User: The target is a DUF5659 domain-containing protein from Desulfuromonadia: MKTFETESIDLAAFLTAAGNPPTVYLKPNASRALFEFTETEELREAIVSYERGAALPAKKLLTTRSALYREASRVVREGGGR

The starting nanobody, numbered sequentially, is: EVQLVESGGGLVQAGGSLRLFCAASGFTVSDYTMAWLRQAPGKRREWVALIFTSGVEVYAKSVKDRFTISRDNAKNTVSLQMNSLKPEDTAIYFCAKRYTEKGRIGWSWGQGTQVTVSS

Expert: Every effect on binding described here is computed rather than measured, as is every structure.

User: What does p.Ser54Gly + p.Arg104Asn do to the nanobody?

Expert: Predicted affinity decreases. In the binder's CDR3, Arg104 lies against target Thr23 and Tyr25 and forms a salt bridge with Glu36, while Ser54 in CDR2 only grazes target Thr63. The variant has no reliable pose. Losing arginine's reach and charge is a plausible cause, but the two changes are not separated.

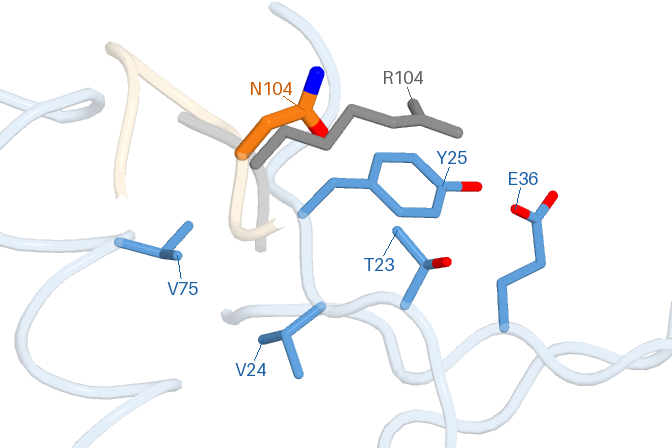
p.Arg104Asn near target Thr23, Tyr25 and Glu36, with the old side chain gray, the new one orange and target residues blue. These views use one predicted model apiece and draw its polar contacts as dashes; the text counts only contacts that most of the models share.

User: And p.Arg104Trp alone?

Expert: Predicted affinity falls below that of the starting design, and the binder's placement becomes uncertain. Tryptophan could in principle stack on target Tyr25, but it cannot pair with Glu36 by charge, suggesting that bulk is not enough.

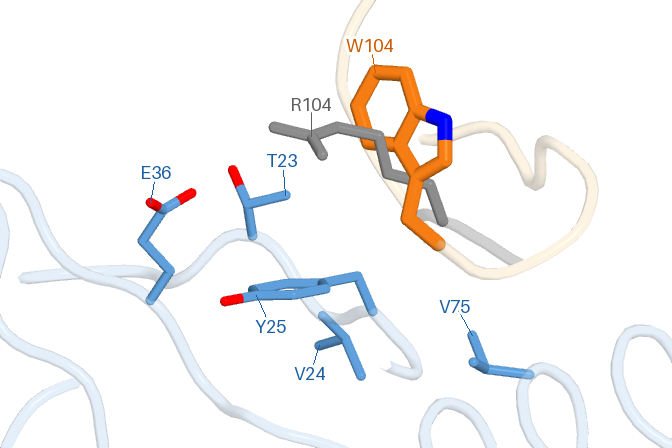
p.Arg104Trp near target Tyr25 and Glu36.

User: What about p.Ile105Tyr?

Expert: It lowers predicted affinity. Ile105 in CDR3 makes a backbone-to-backbone hydrogen bond with target Val24 and rests against Glu71 and Val75. No dependable pose emerges with tyrosine, whose rigid ring may not fit between the target's strand and helix.

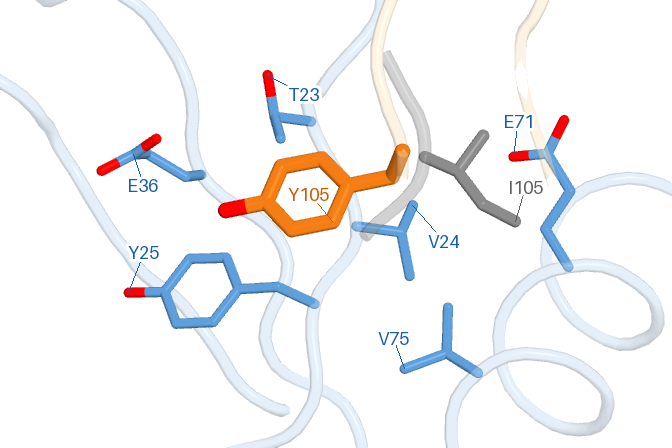
p.Ile105Tyr overlaid near target Val24, Glu71 and Val75.

User: How does p.Glu101Asp fare?

Expert: Predicted affinity is about the same, so the starting design stays. Neither acid at this CDR3 position keeps a contact with the target, which probably explains why the length matters little.

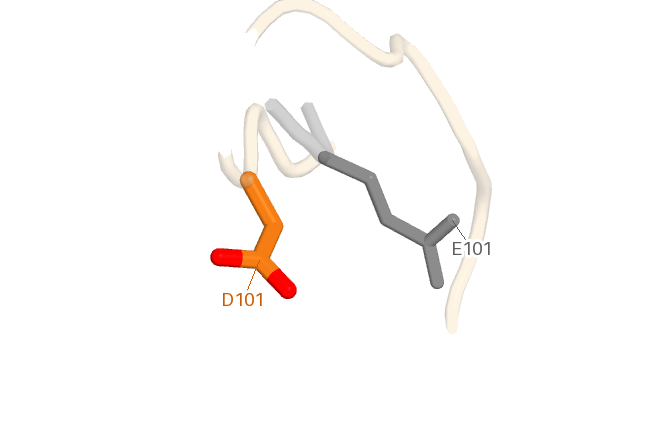
p.Glu101Asp, with no target residue close enough to draw.

User: What happens with p.Phe52His + p.Val56His?

Expert: Predicted affinity decreases. These CDR2 residues cover a target helix, Phe52 at Thr64 and Ala67, and Val56 at Thr63. The variant cannot be placed reliably. Histidines may be too polar for this packing, though either change could be responsible.

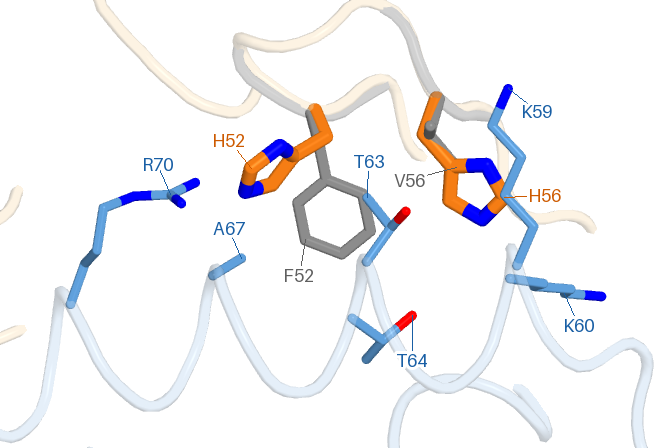
p.Phe52His + p.Val56His overlaid near target Thr63, Thr64 and Ala67.

User: And p.Arg98Lys?

Expert: The result is lower predicted affinity. Arg98 in CDR3 hydrogen-bonds to the backbone of target Pro22 and forms a salt bridge with Glu71. Lysine keeps the charge but yields no clear pose, so arginine's branched tip may be needed to reach both partners.

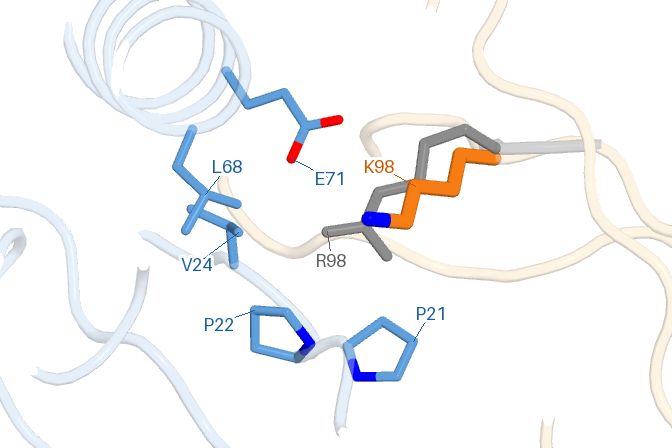
p.Arg98Lys overlaid near target Pro22 and Glu71.

User: What does p.Phe52Tyr + p.Lys102Arg do?

Expert: Predicted affinity increases, making this the best design so far. The binder shifts: its Tyr52 sits against target Thr16, Ala67, Leu68 and Glu71, and its Thr33 gains a hydrogen bond to Glu71. Meanwhile, binder Val58 leaves target Ala17 and Lys60, and binder Arg104 leaves target Thr23.

Position 102 in CDR3 merely trades a glancing contact with target Glu78 for one with Gly79. Tyrosine's ring and hydroxyl may suit its partly polar surroundings, but neither change is tested alone.

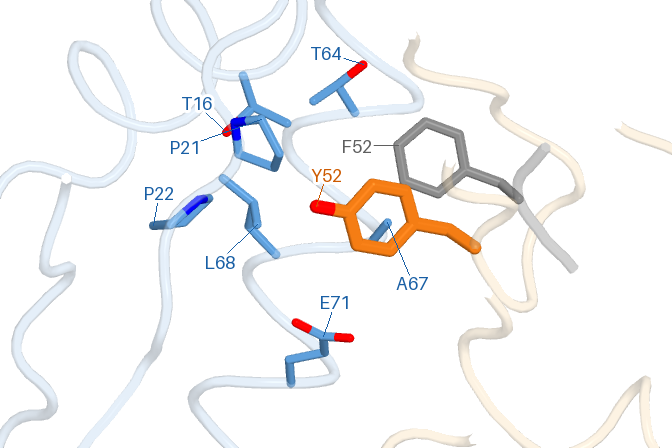
p.Phe52Tyr near target Thr16, Ala67, Leu68 and Glu71.

User: Building on that, what about p.Arg104Glu?

Expert: Predicted affinity drops sharply. Binder Arg104 rests on target Tyr25 at this stage, and glutamate gives no trustworthy pose. Repulsion from nearby target Glu36 is plausible. Asparagine, tryptophan and glutamate all remove a positive charge, which points to a preference for one here.

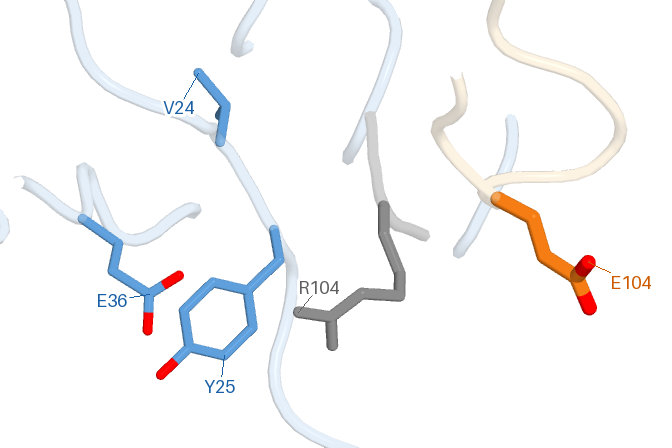
p.Arg104Glu overlaid near target Tyr25 and Glu36.

User: And p.Thr53Ser?

Expert: There is a large decrease in predicted affinity, with no settled pose. Thr53 in CDR2 only brushes target Arg70, so its contacts do not explain the loss.

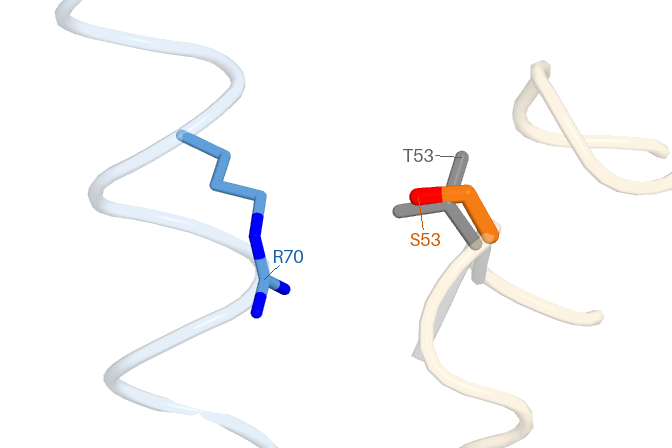
p.Thr53Ser overlaid near target Arg70.

User: How does p.Ile105Gln fare?

Expert: Predicted affinity increases greatly, and this becomes the best design so far. Binder Gln105 keeps the backbone pairing with target Val24 and the packing against Val24 and Val75. It adds hydrogen bonds to the Val24 backbone and to Glu71. Its flexible amide appears to link the target's strand and helix through polar groups that isoleucine's side chain cannot satisfy.

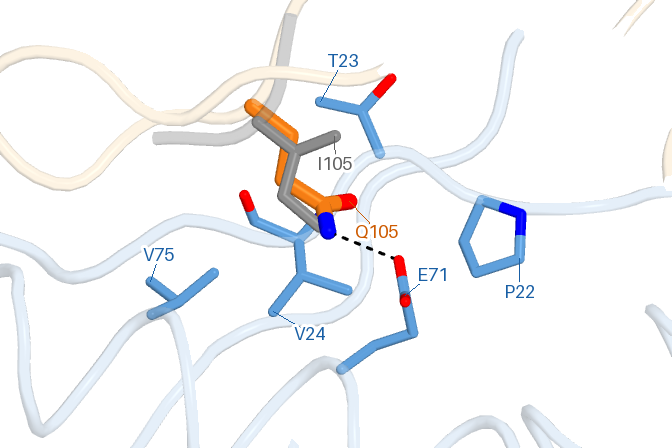
p.Ile105Gln near target Val24, Glu71 and Val75.

User: What happens with p.Gly106Arg?

Expert: Predicted affinity rises, so the change joins the best design so far. Neither residue at this CDR3 position holds a lasting target contact. However, binder Arg98 gains a hydrogen bond to target Thr23, and binder Arg104 again lies against that threonine. The effect may be indirect, since replacing glycine restricts a loop's flexibility.

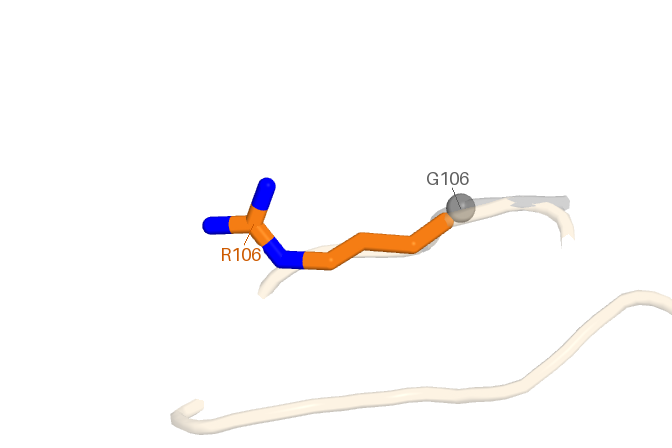
p.Gly106Arg, with no target residue close enough to draw.

User: What about p.Leu50Ile + p.Tyr52Val?

Expert: Together they cut predicted affinity steeply. In CDR2, Leu50 meets target Pro21, and Tyr52 spans the patch around target Ala67 and Leu68. No reliable pose remains. Valine is probably too small to replace the ring, although isoleucine's different branching could also contribute.

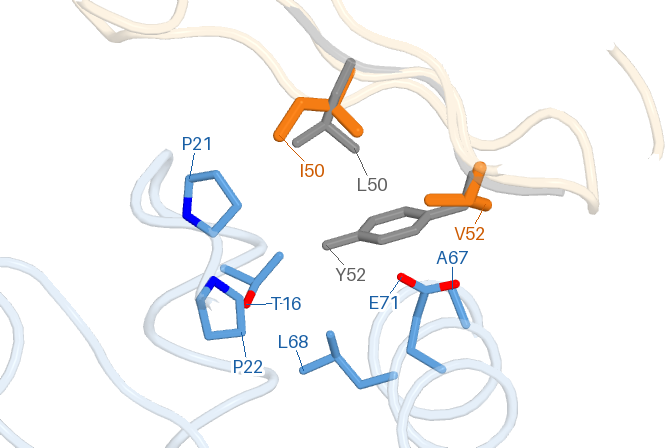
p.Leu50Ile + p.Tyr52Val overlaid near target Pro21, Ala67 and Leu68.

User: And p.Thr33Lys?

Expert: Predicted affinity decreases greatly. Thr33 in CDR1 hydrogen-bonds to target Glu71, whereas lysine leaves the pose unresolved. Despite its complementary charge, it may be too long for a site that a short hydroxyl side chain already reaches.

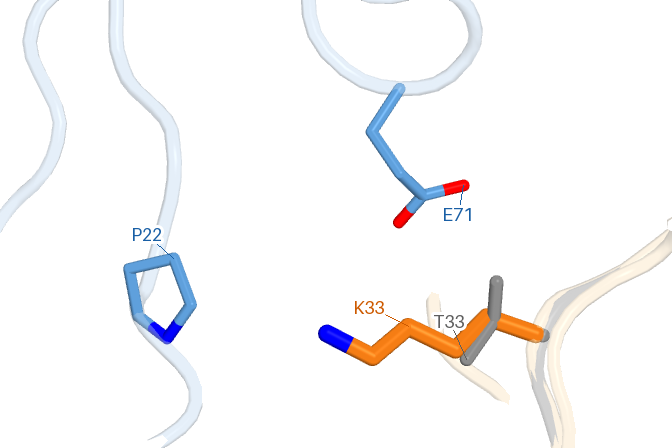
p.Thr33Lys overlaid near target Pro22 and Glu71.

User: What does p.Thr53Asn do?

Expert: Predicted affinity is much lower. Binder Thr53 skims target Arg70 and Arg74, while the variant sits differently, with Asn53 just reaching target Glu5. Serine and asparagine both lack threonine's branch next to the backbone, which might support the shape of CDR2, but the contacts do not establish this.

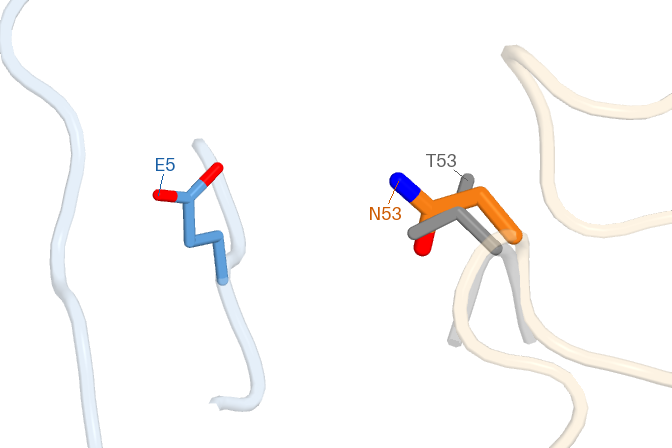
p.Thr53Asn near target Glu5, with the earlier binder overlaid.

User: How about p.Gln105Thr?

Expert: It brings a large fall in predicted affinity. Binder Thr105 keeps the hydrogen bonds and packing with target Val24, but loses Glu71 and Val75. Binder Arg98 trades its bond to target Thr23 for a salt bridge with Glu71, and binder Tyr32 loses contact with target Arg74. Threonine seems too short to span from strand to helix.

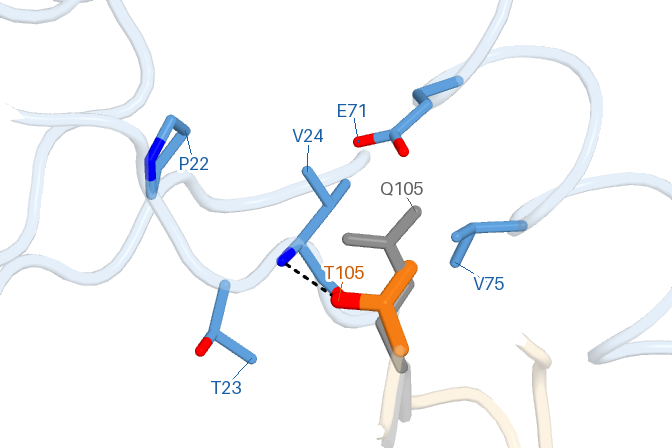
p.Gln105Thr near target Val24, Glu71 and Val75.

User: And p.Gln105Ile?

Expert: Predicted affinity drops heavily, and the pose is uncertain. Restoring isoleucine removes the amide that bonds to target Val24 and Glu71, supporting the inference that those bonds underlie glutamine's advantage.

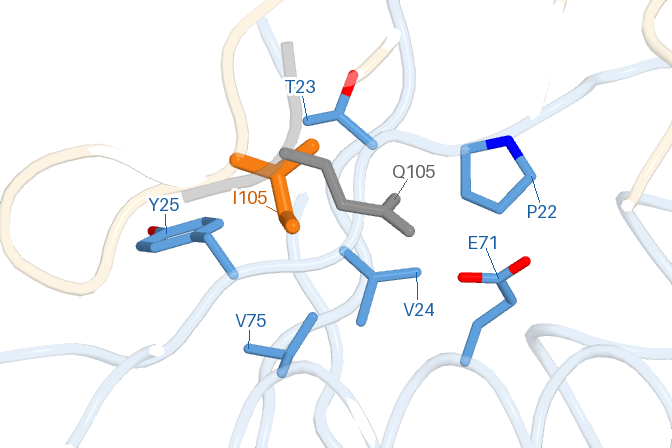
p.Gln105Ile near target Val24, Glu71 and Val75.

User: What happens with p.Tyr32Trp?

Expert: Predicted affinity is essentially unchanged, so the binder keeps Tyr32. Either ring in CDR1 lies against target Arg74, and the larger one apparently adds little.

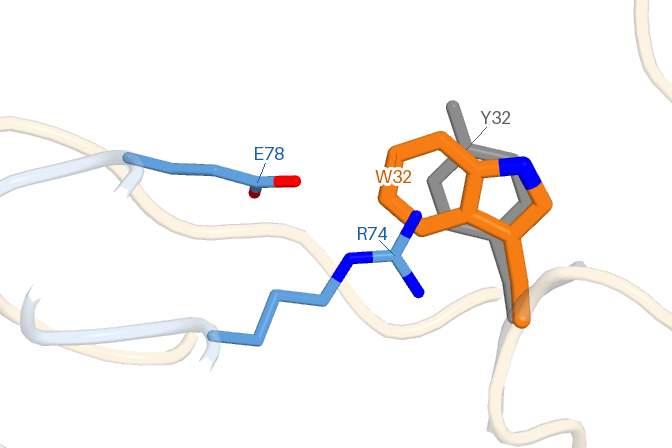
p.Tyr32Trp near target Arg74 and Glu78.

User: Which design is best overall?

Expert: The one carrying p.Phe52Tyr + p.Lys102Arg + p.Ile105Gln + p.Gly106Arg. Its predicted affinity is far above the starting design's, and its interface is modelled with confidence.

Its sequence is: EVQLVESGGGLVQAGGSLRLFCAASGFTVSDYTMAWLRQAPGKRREWVALIYTSGVEVYAKSVKDRFTISRDNAKNTVSLQMNSLKPEDTAIYFCAKRYTERGRQRWSWGQGTQVTVSS

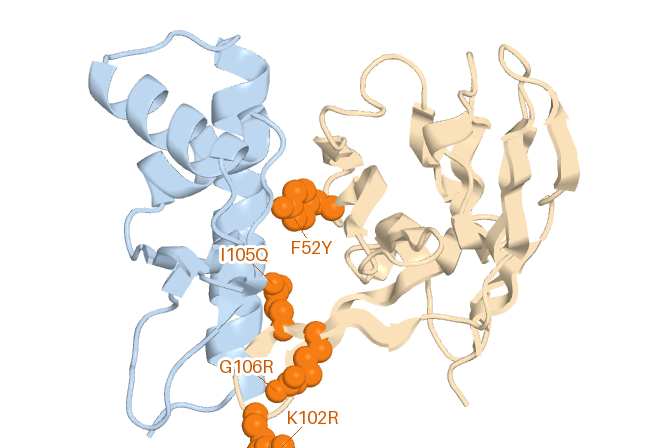
The final complex, with the target pale blue, the binder pale orange and side chains that differ from the start as orange spheres.

User: What does this target want from a binder?

Expert: The predictions favor a CDR3 that pairs with the target's backbone, through binder Gly103 to target Leu26 and binder Gln105 to target Val24. Position 105 does best with a flexible amide that also reaches target Glu71. Arginine is preferred at binder 98, bonding to target Pro22 and Thr23, and at binder 104, against target Tyr25 and Glu36. Binder Arg106 seems to help indirectly.

Elsewhere, the favored binder has tyrosine at 52 against the target's helices, a short hydrogen-bond donor at 33 for target Glu71, and an aromatic ring at 32 for target Arg74. Its Trp47 and Leu50 cover target Pro21.

The predictions argue against lysine at binder 33 or 98, removing the positive charge at 104, and bulky, short or purely nonpolar side chains at 105. They also disfavor the paired changes that replace Phe52 or Tyr52, and replacing binder Thr53, however slight its contact with the target.